# Shaping a nanobody against a UPF0235 protein

Our target is the UPF0235 protein DCY54_05825 from Chlamydiota, possibly just one domain of it: MTILVVKVTAQASHHSFVSWDQKMLRVRLKAAPEKGQANAALLIYLSRMLGIPRQAIEMTRGHTSRVKYLKIDGVSREALSERIEKSLSLESHQK

Our starting binder is a nanobody of 113 residues: DVQLQASGGGSVQAGGSLRLSCVASQNLPRFNLVGWYRQVPGSQRERVALILNEKPEYAGSVEGRFTISRDNAKNSIYLQMNNLKPEDSAVYYCRAINRDEYWGQGTQVTVSS

The site centers on a helical stretch of the target bearing Glu78, Glu82, Glu85, Lys86, Leu88 and Ser89, with the following loop and Trp20 and Gln22 alongside. At the outset, the nanobody's Arg45 and Arg95 form salt bridges with target Glu82 and Glu85, respectively, while its CDR loops reach toward Ser89. Numbering is sequential along each chain, with no antibody scheme applied.

Every structure and outcome here comes from a computer model, so treat them as plausible predictions that remain untested. We compare each variant with the incumbent, the best design so far.

## 1. Asn53Lys + Pro56Ile + Glu57Gln + Asn98Gly

We begin with four substitutions. In CDR2, Asn53 hydrogen-bonds to target Ser92, Pro56 has no steady partner, and Glu57 grazes Trp20. In CDR3, Asn98 brushes Leu90 and His93.

The predicted effect is positive, and this variant becomes the incumbent. Gln57 hydrogen-bonds to the target's Trp20 backbone and Gln22, and Gly98 makes a backbone-to-backbone hydrogen bond with Glu91. Lys53 touches the target only lightly, and Ile56 makes no lasting contact. Elsewhere, binder Ile97 gains Leu90, while Asn32 stops resting on His93 and Leu52 on Ser89. Glycine may let the backbones approach, and glutamine can donate hydrogen bonds where glutamate cannot, but we can't credit any one substitution.

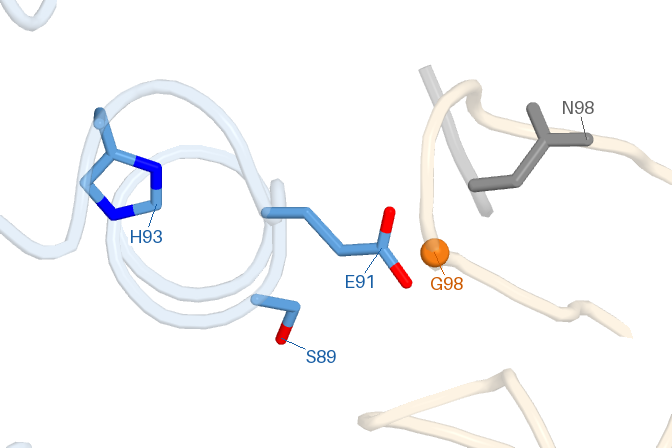
Asn98Gly near Ser89, Glu91 and His93, with the old side chain gray, the new one orange and target residues blue. Dashes in these pictures mark polar contacts in a single prediction; some don't hold up in repeat predictions, and the text doesn't count them.

## 2. Lys53Asn + Ile56Pro + Gly98Asn + Glu101Asp

Here three positions revert, and CDR3's Glu101, which forms a salt bridge with target Lys86, is shortened. Lys53 has only glancing contacts, Ile56 has none that persist, and Gly98 bonds to Glu91.

This combination is predicted to be severely damaging. Asn53 recovers Ser92 and binder Leu52 settles against Leu88 and Ser89, but the Glu91 bond disappears, and Asp101 touches Lys86 without a salt bridge. Binder Gln57, though unchanged, loses its hydrogen bonds, and Ile97 loses Leu90. The losses span both loops, so the blame can't be pinned on one position.

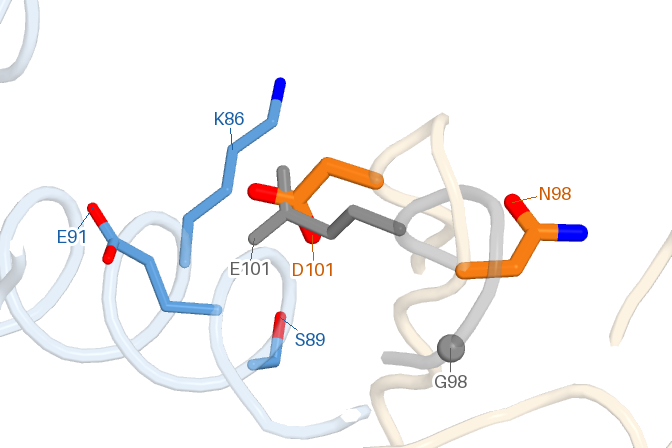
Glu101Asp and Gly98Asn with target Lys86, Ser89 and Glu91.

## 3. Leu50Ile

Leu50, in CDR2, lies against target Glu85, and we move its side-chain branch closer to the backbone.

The swap is predicted to be tolerated, with no clear gain, so leucine stays. Ile50 only skims Gln22 and Glu85, which suggests that snug packing here matters little.

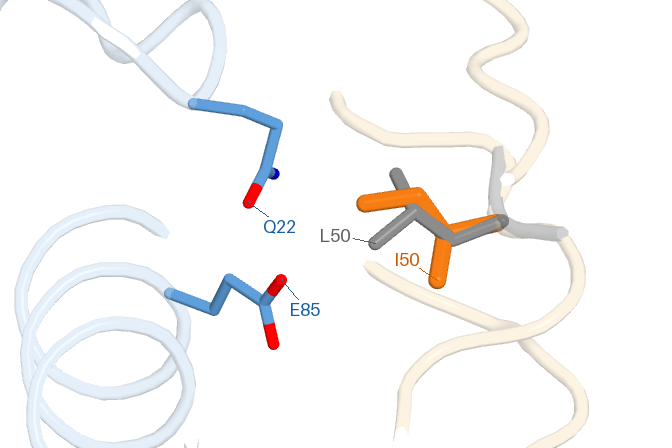
Leu50Ile beside target Gln22 and Glu85.

## 4. Glu54Gly

Now we remove the side chain of Glu54, a CDR2 residue with no steady target contact.

This is predicted to be advantageous, and Gly54 joins the incumbent. Glycine makes no steady contact either, so the contacts don't explain the gain. It may ease the loop's turn, or it may help to shed a negative charge when facing a glutamate-rich site.

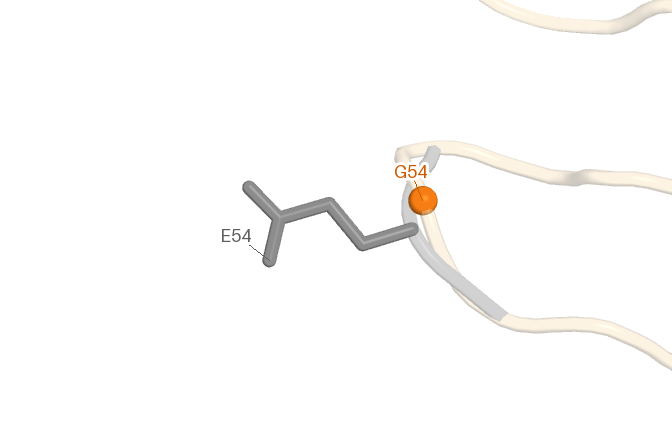
Glu54Gly, with no target residue close enough to draw.

## 5. Leu33Ser

In CDR1, Leu33 rests on target Glu85. Serine is smaller and polar.

The predicted effect is positive, so we carry Ser33 forward. It hydrogen-bonds to target Ser89, and its neighbors adjust: binder Leu52 now packs against Trp20 and Glu85, and Lys53 trades a hydrogen bond to the Leu88 backbone for packing against that residue. The hydroxyl probably suits this polar spot, and the lost bulk may let CDR2 settle.

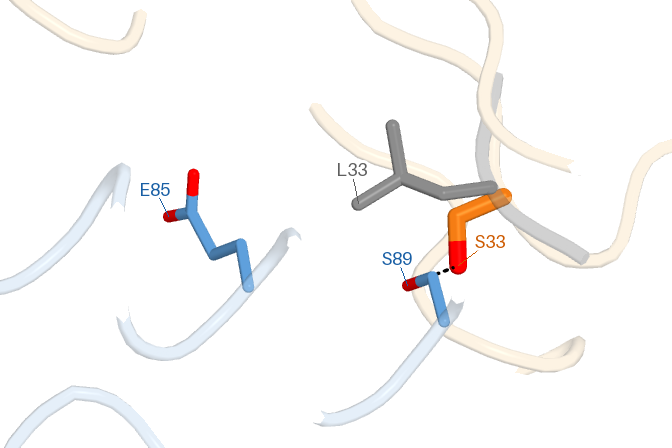
Leu33Ser with target Glu85 and Ser89.

## 6. Asn32Leu

Next door in CDR1, Asn32 sits against target Ser89 and hydrogen-bonds to its backbone. Leucine is similar in size but nonpolar.

The predicted effect is strongly negative, and we keep asparagine. The model can no longer place the nanobody with confidence. A likely reason is that leucine's side chain offers the target's backbone no hydrogen bond.

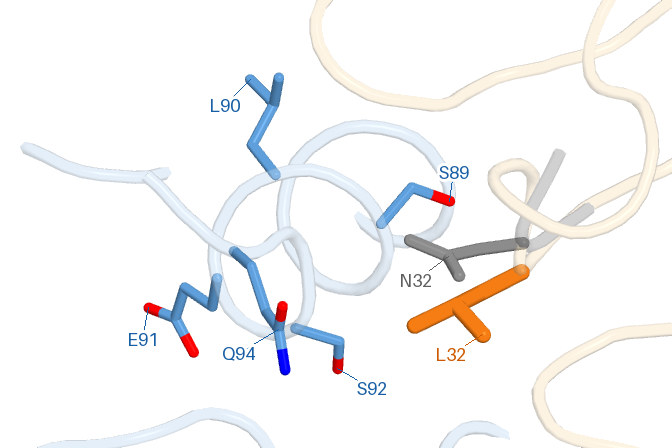
Asn32Leu beside the target stretch from Ser89 to Ser92, and Gln94.

## 7. Leu52Met

Leu52, in CDR2, nestles against target Trp20, Glu85 and Leu88. Methionine is also hydrophobic, but unbranched and more flexible.

It is predicted to be damaging, and the incumbent stands. Met52 keeps Glu85 and Leu88 but misses Trp20, and binder Lys53 no longer packs against Leu88. Leucine's forked tip seems to fill this patch better.

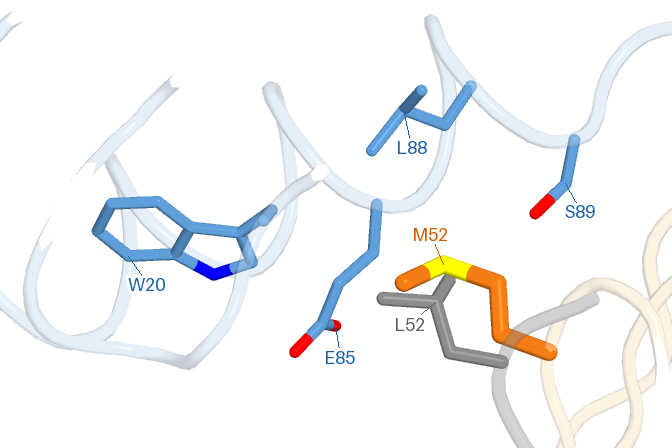
Leu52Met among target Trp20, Glu85, Leu88 and Ser89.

## 8. Leu52Ile

Staying with Leu52 and its partners Trp20, Glu85 and Leu88, we try its isomer.

Here the predicted effect is sharply negative, so leucine remains. Ile52 also holds Glu85 and Leu88 while losing Trp20, and binder Ile97 slips off Leu90. Since both replacements are hydrophobic, shape is probably what counts. Notice that this same swap was tolerated at position 50.

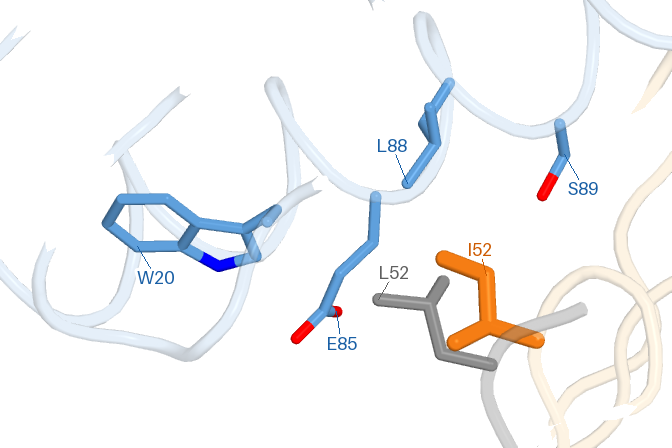
Leu52Ile with target Trp20, Glu85, Leu88 and Ser89.

## 9. Asn32Trp + Leu50Phe + Leu52Arg + Gly98Ala

This variant enlarges residues in all three CDRs. Asn32 bonds to the target's Ser89 backbone, Leu50 touches Glu85, Leu52 fills the patch by Trp20, and Gly98 bonds to Glu91.

Together they are predicted to be highly damaging, and none is kept. No reliable arrangement of the complex emerges. Crowding is plausible, as is the charge placed on a largely hydrophobic patch, but we can't separate the causes.

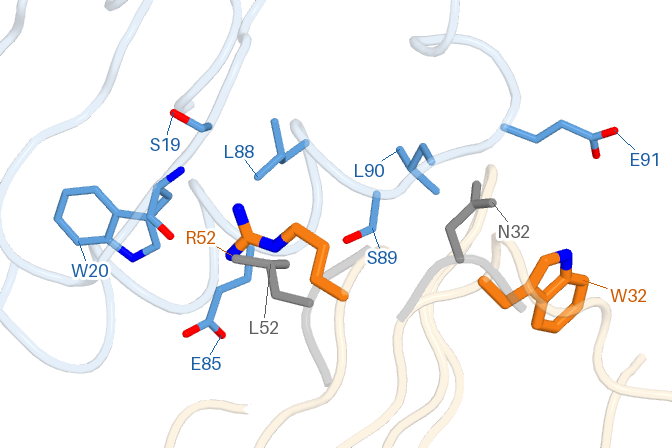
Leu52Arg and Asn32Trp, laid onto the earlier design's pose, near target residues including Trp20, Leu88 and Ser89.

## 10. Asn32Phe

We return to Asn32, partner of the target's Ser89 backbone, with an aromatic ring.

The predicted effect is heavily negative, and the incumbent is unchanged. Phe32 finds no steady contact. Binder Phe31 picks up His93, and Ile97 gains Glu85 but loses Leu90. As with leucine, a nonpolar side chain apparently can't stand in for the amide.

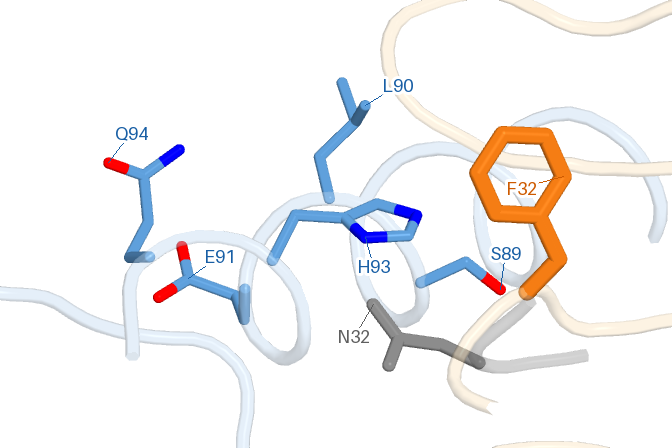
Asn32Phe near target Ser89, Leu90, Glu91, His93 and Gln94.

## 11. Ser33Thr

Ser33 in CDR1 hydrogen-bonds to target Ser89. Threonine keeps the hydroxyl and adds a methyl group.

The addition is predicted to be tolerated, with little difference either way, so we stay with serine. Thr33 preserves the bond and also packs against Ser89, while binder Lys53 regains its bond to the Leu88 backbone. These extra contacts bring no evident benefit; a small residue with a hydroxyl seems to be enough.

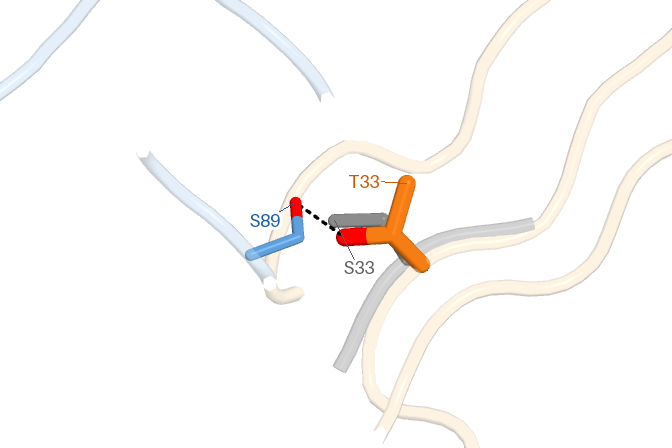
Ser33Thr beside target Ser89.

## 12. Gln57Arg

Gln57, in CDR2, hydrogen-bonds to the target's Trp20 backbone and to Gln22, against which it also rests. Arginine is longer and positively charged.

It is predicted to be very damaging, and glutamine stays. The model loses confidence in where the nanobody sits. Glutamate barely engaged this spot in the starting design, so a neutral amide of glutamine's length may fit better than either charge.

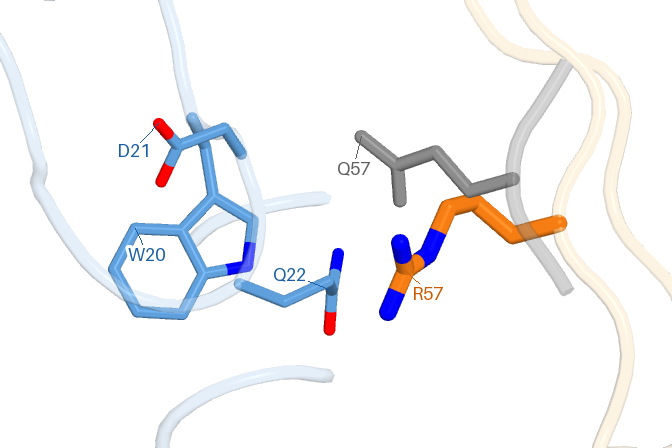
Gln57Arg with target Trp20, Asp21 and Gln22.

## 13. Arg95Gly

Arg95, in CDR3, forms a salt bridge with target Glu85 and a hydrogen bond to the Glu82 backbone. Glycine removes its whole side chain.

The predicted effect is negative by a wide margin, and we retain arginine. No convincing bound position is found, probably because the acidic face of the helix has lost a central partner.

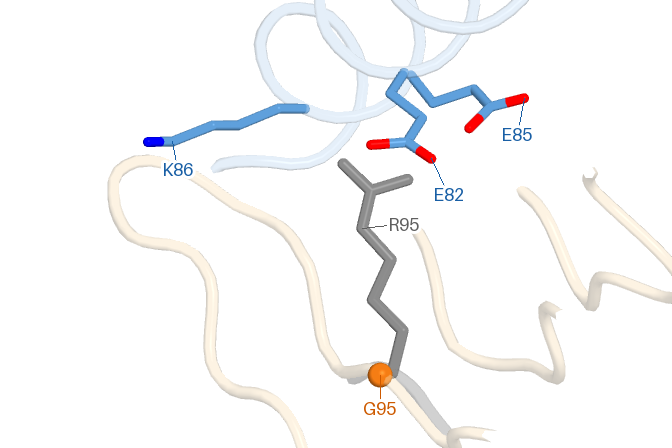
Arg95Gly, laid onto the earlier design's pose, with target Glu82, Glu85 and Lys86.

## 14. Ile97His

Also in CDR3, Ile97 packs against target Lys86, Ser89 and Leu90. Histidine brings a flat, polar ring.

This is predicted to be deeply damaging, so isoleucine stays. The placement of the nanobody becomes uncertain. Presumably the ring fits poorly against Leu90 and the hydrocarbon stem of Lys86.

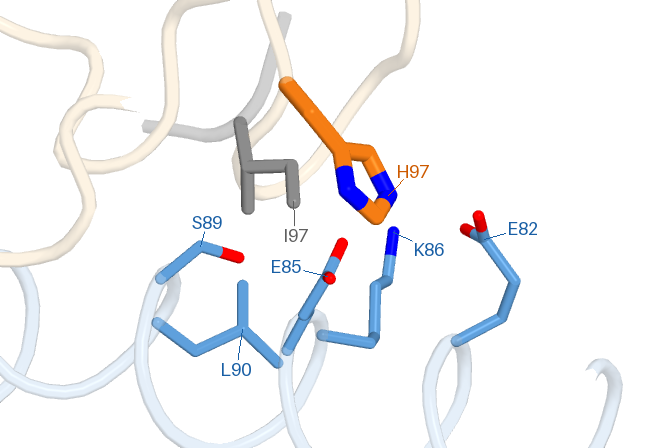
Ile97His facing target Glu82, Glu85, Lys86, Ser89 and Leu90.

## 15. Lys53Gly

By now, CDR2's Lys53 lies along target Leu88 and hydrogen-bonds to Gln94. We strip it to glycine.

The predicted effect is large and negative, and lysine is kept. The model settles on no trustworthy complex. Asparagine also reached the target from here, so some polar side chain may be needed; a glycine next to Gly54 could also make the loop too flexible.

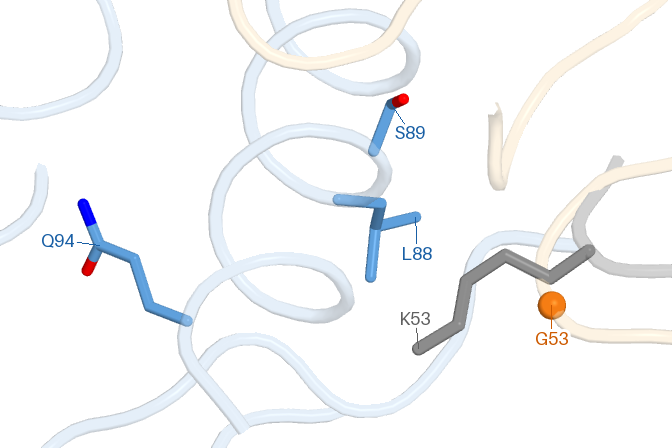
Lys53Gly with target Leu88, Ser89 and Gln94.

## 16. Ser33Thr + Leu52Phe + Gly98Phe + Arg99Ser

These substitutions touch all three CDRs. Ser33 bonds to target Ser89, Leu52 meets Trp20, Glu85 and Leu88, Gly98 bonds to Glu91, and Arg99 brushes Leu90 and Glu91.

The set is predicted to be severely damaging and is dropped. The nanobody has no dependable position on the target. Thr33 was tolerated alone, so suspicion falls on the others, perhaps the bulky rings, though none is tested by itself.

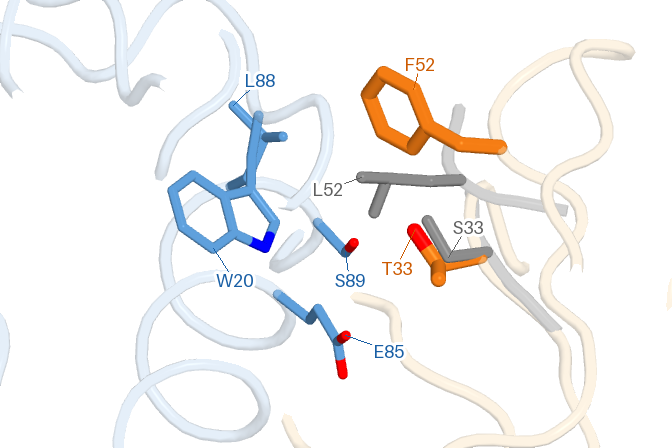
Leu52Phe and Ser33Thr, laid onto the earlier design's pose, with target Trp20, Glu85, Leu88 and Ser89.

## What this target wants

The best design is variant 5, carrying Leu33Ser + Asn53Lys + Glu54Gly + Pro56Ile + Glu57Gln + Asn98Gly. It is predicted to be far better than the start, with a confidently modelled interface.

Its sequence is: DVQLQASGGGSVQAGGSLRLSCVASQNLPRFNSVGWYRQVPGSQRERVALILKGKIQYAGSVEGRFTISRDNAKNSIYLQMNNLKPEDSAVYYCRAIGRDEYWGQGTQVTVSS

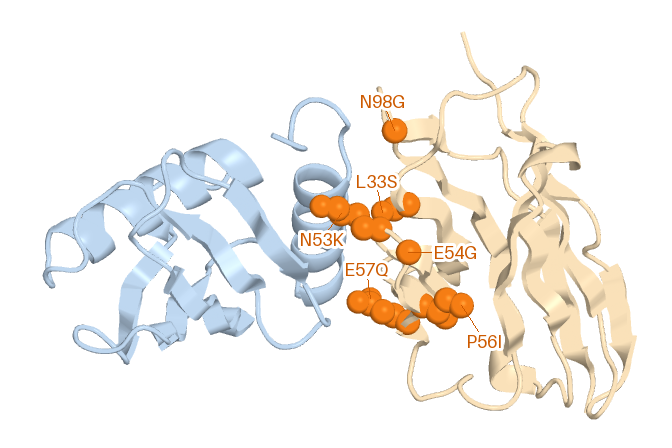
The final complex, with the target pale blue, the binder pale orange and side chains that differ from the start as orange spheres.

Along the target's acidic helix, the predictions favor a positive partner for Glu85, supplied by binder Arg95. Framework residues Tyr37, Gln44, Arg45, Arg47 and Trp103 also contact the target, but were never varied. Binder Glu101 pairs with target Lys86, though its shortening was only tried alongside other changes.

Around target Ser89, they favor small polar groups: asparagine at binder position 32, and serine or threonine at 33. For packing, they favor leucine at 52, which reaches Trp20, and isoleucine at 97, which reaches Leu90, while 50 accepts either. At the edges, they favor glutamine at 57 and lysine over glycine at 53. Glycine is preferred at 54, for reasons the contacts don't reveal, and probably at 98, where the backbones meet.

The predictions argue against nonpolar residues at 32, reshaping Leu52, arginine at 57, histidine at 97, and stripping the side chain from 53 or 95.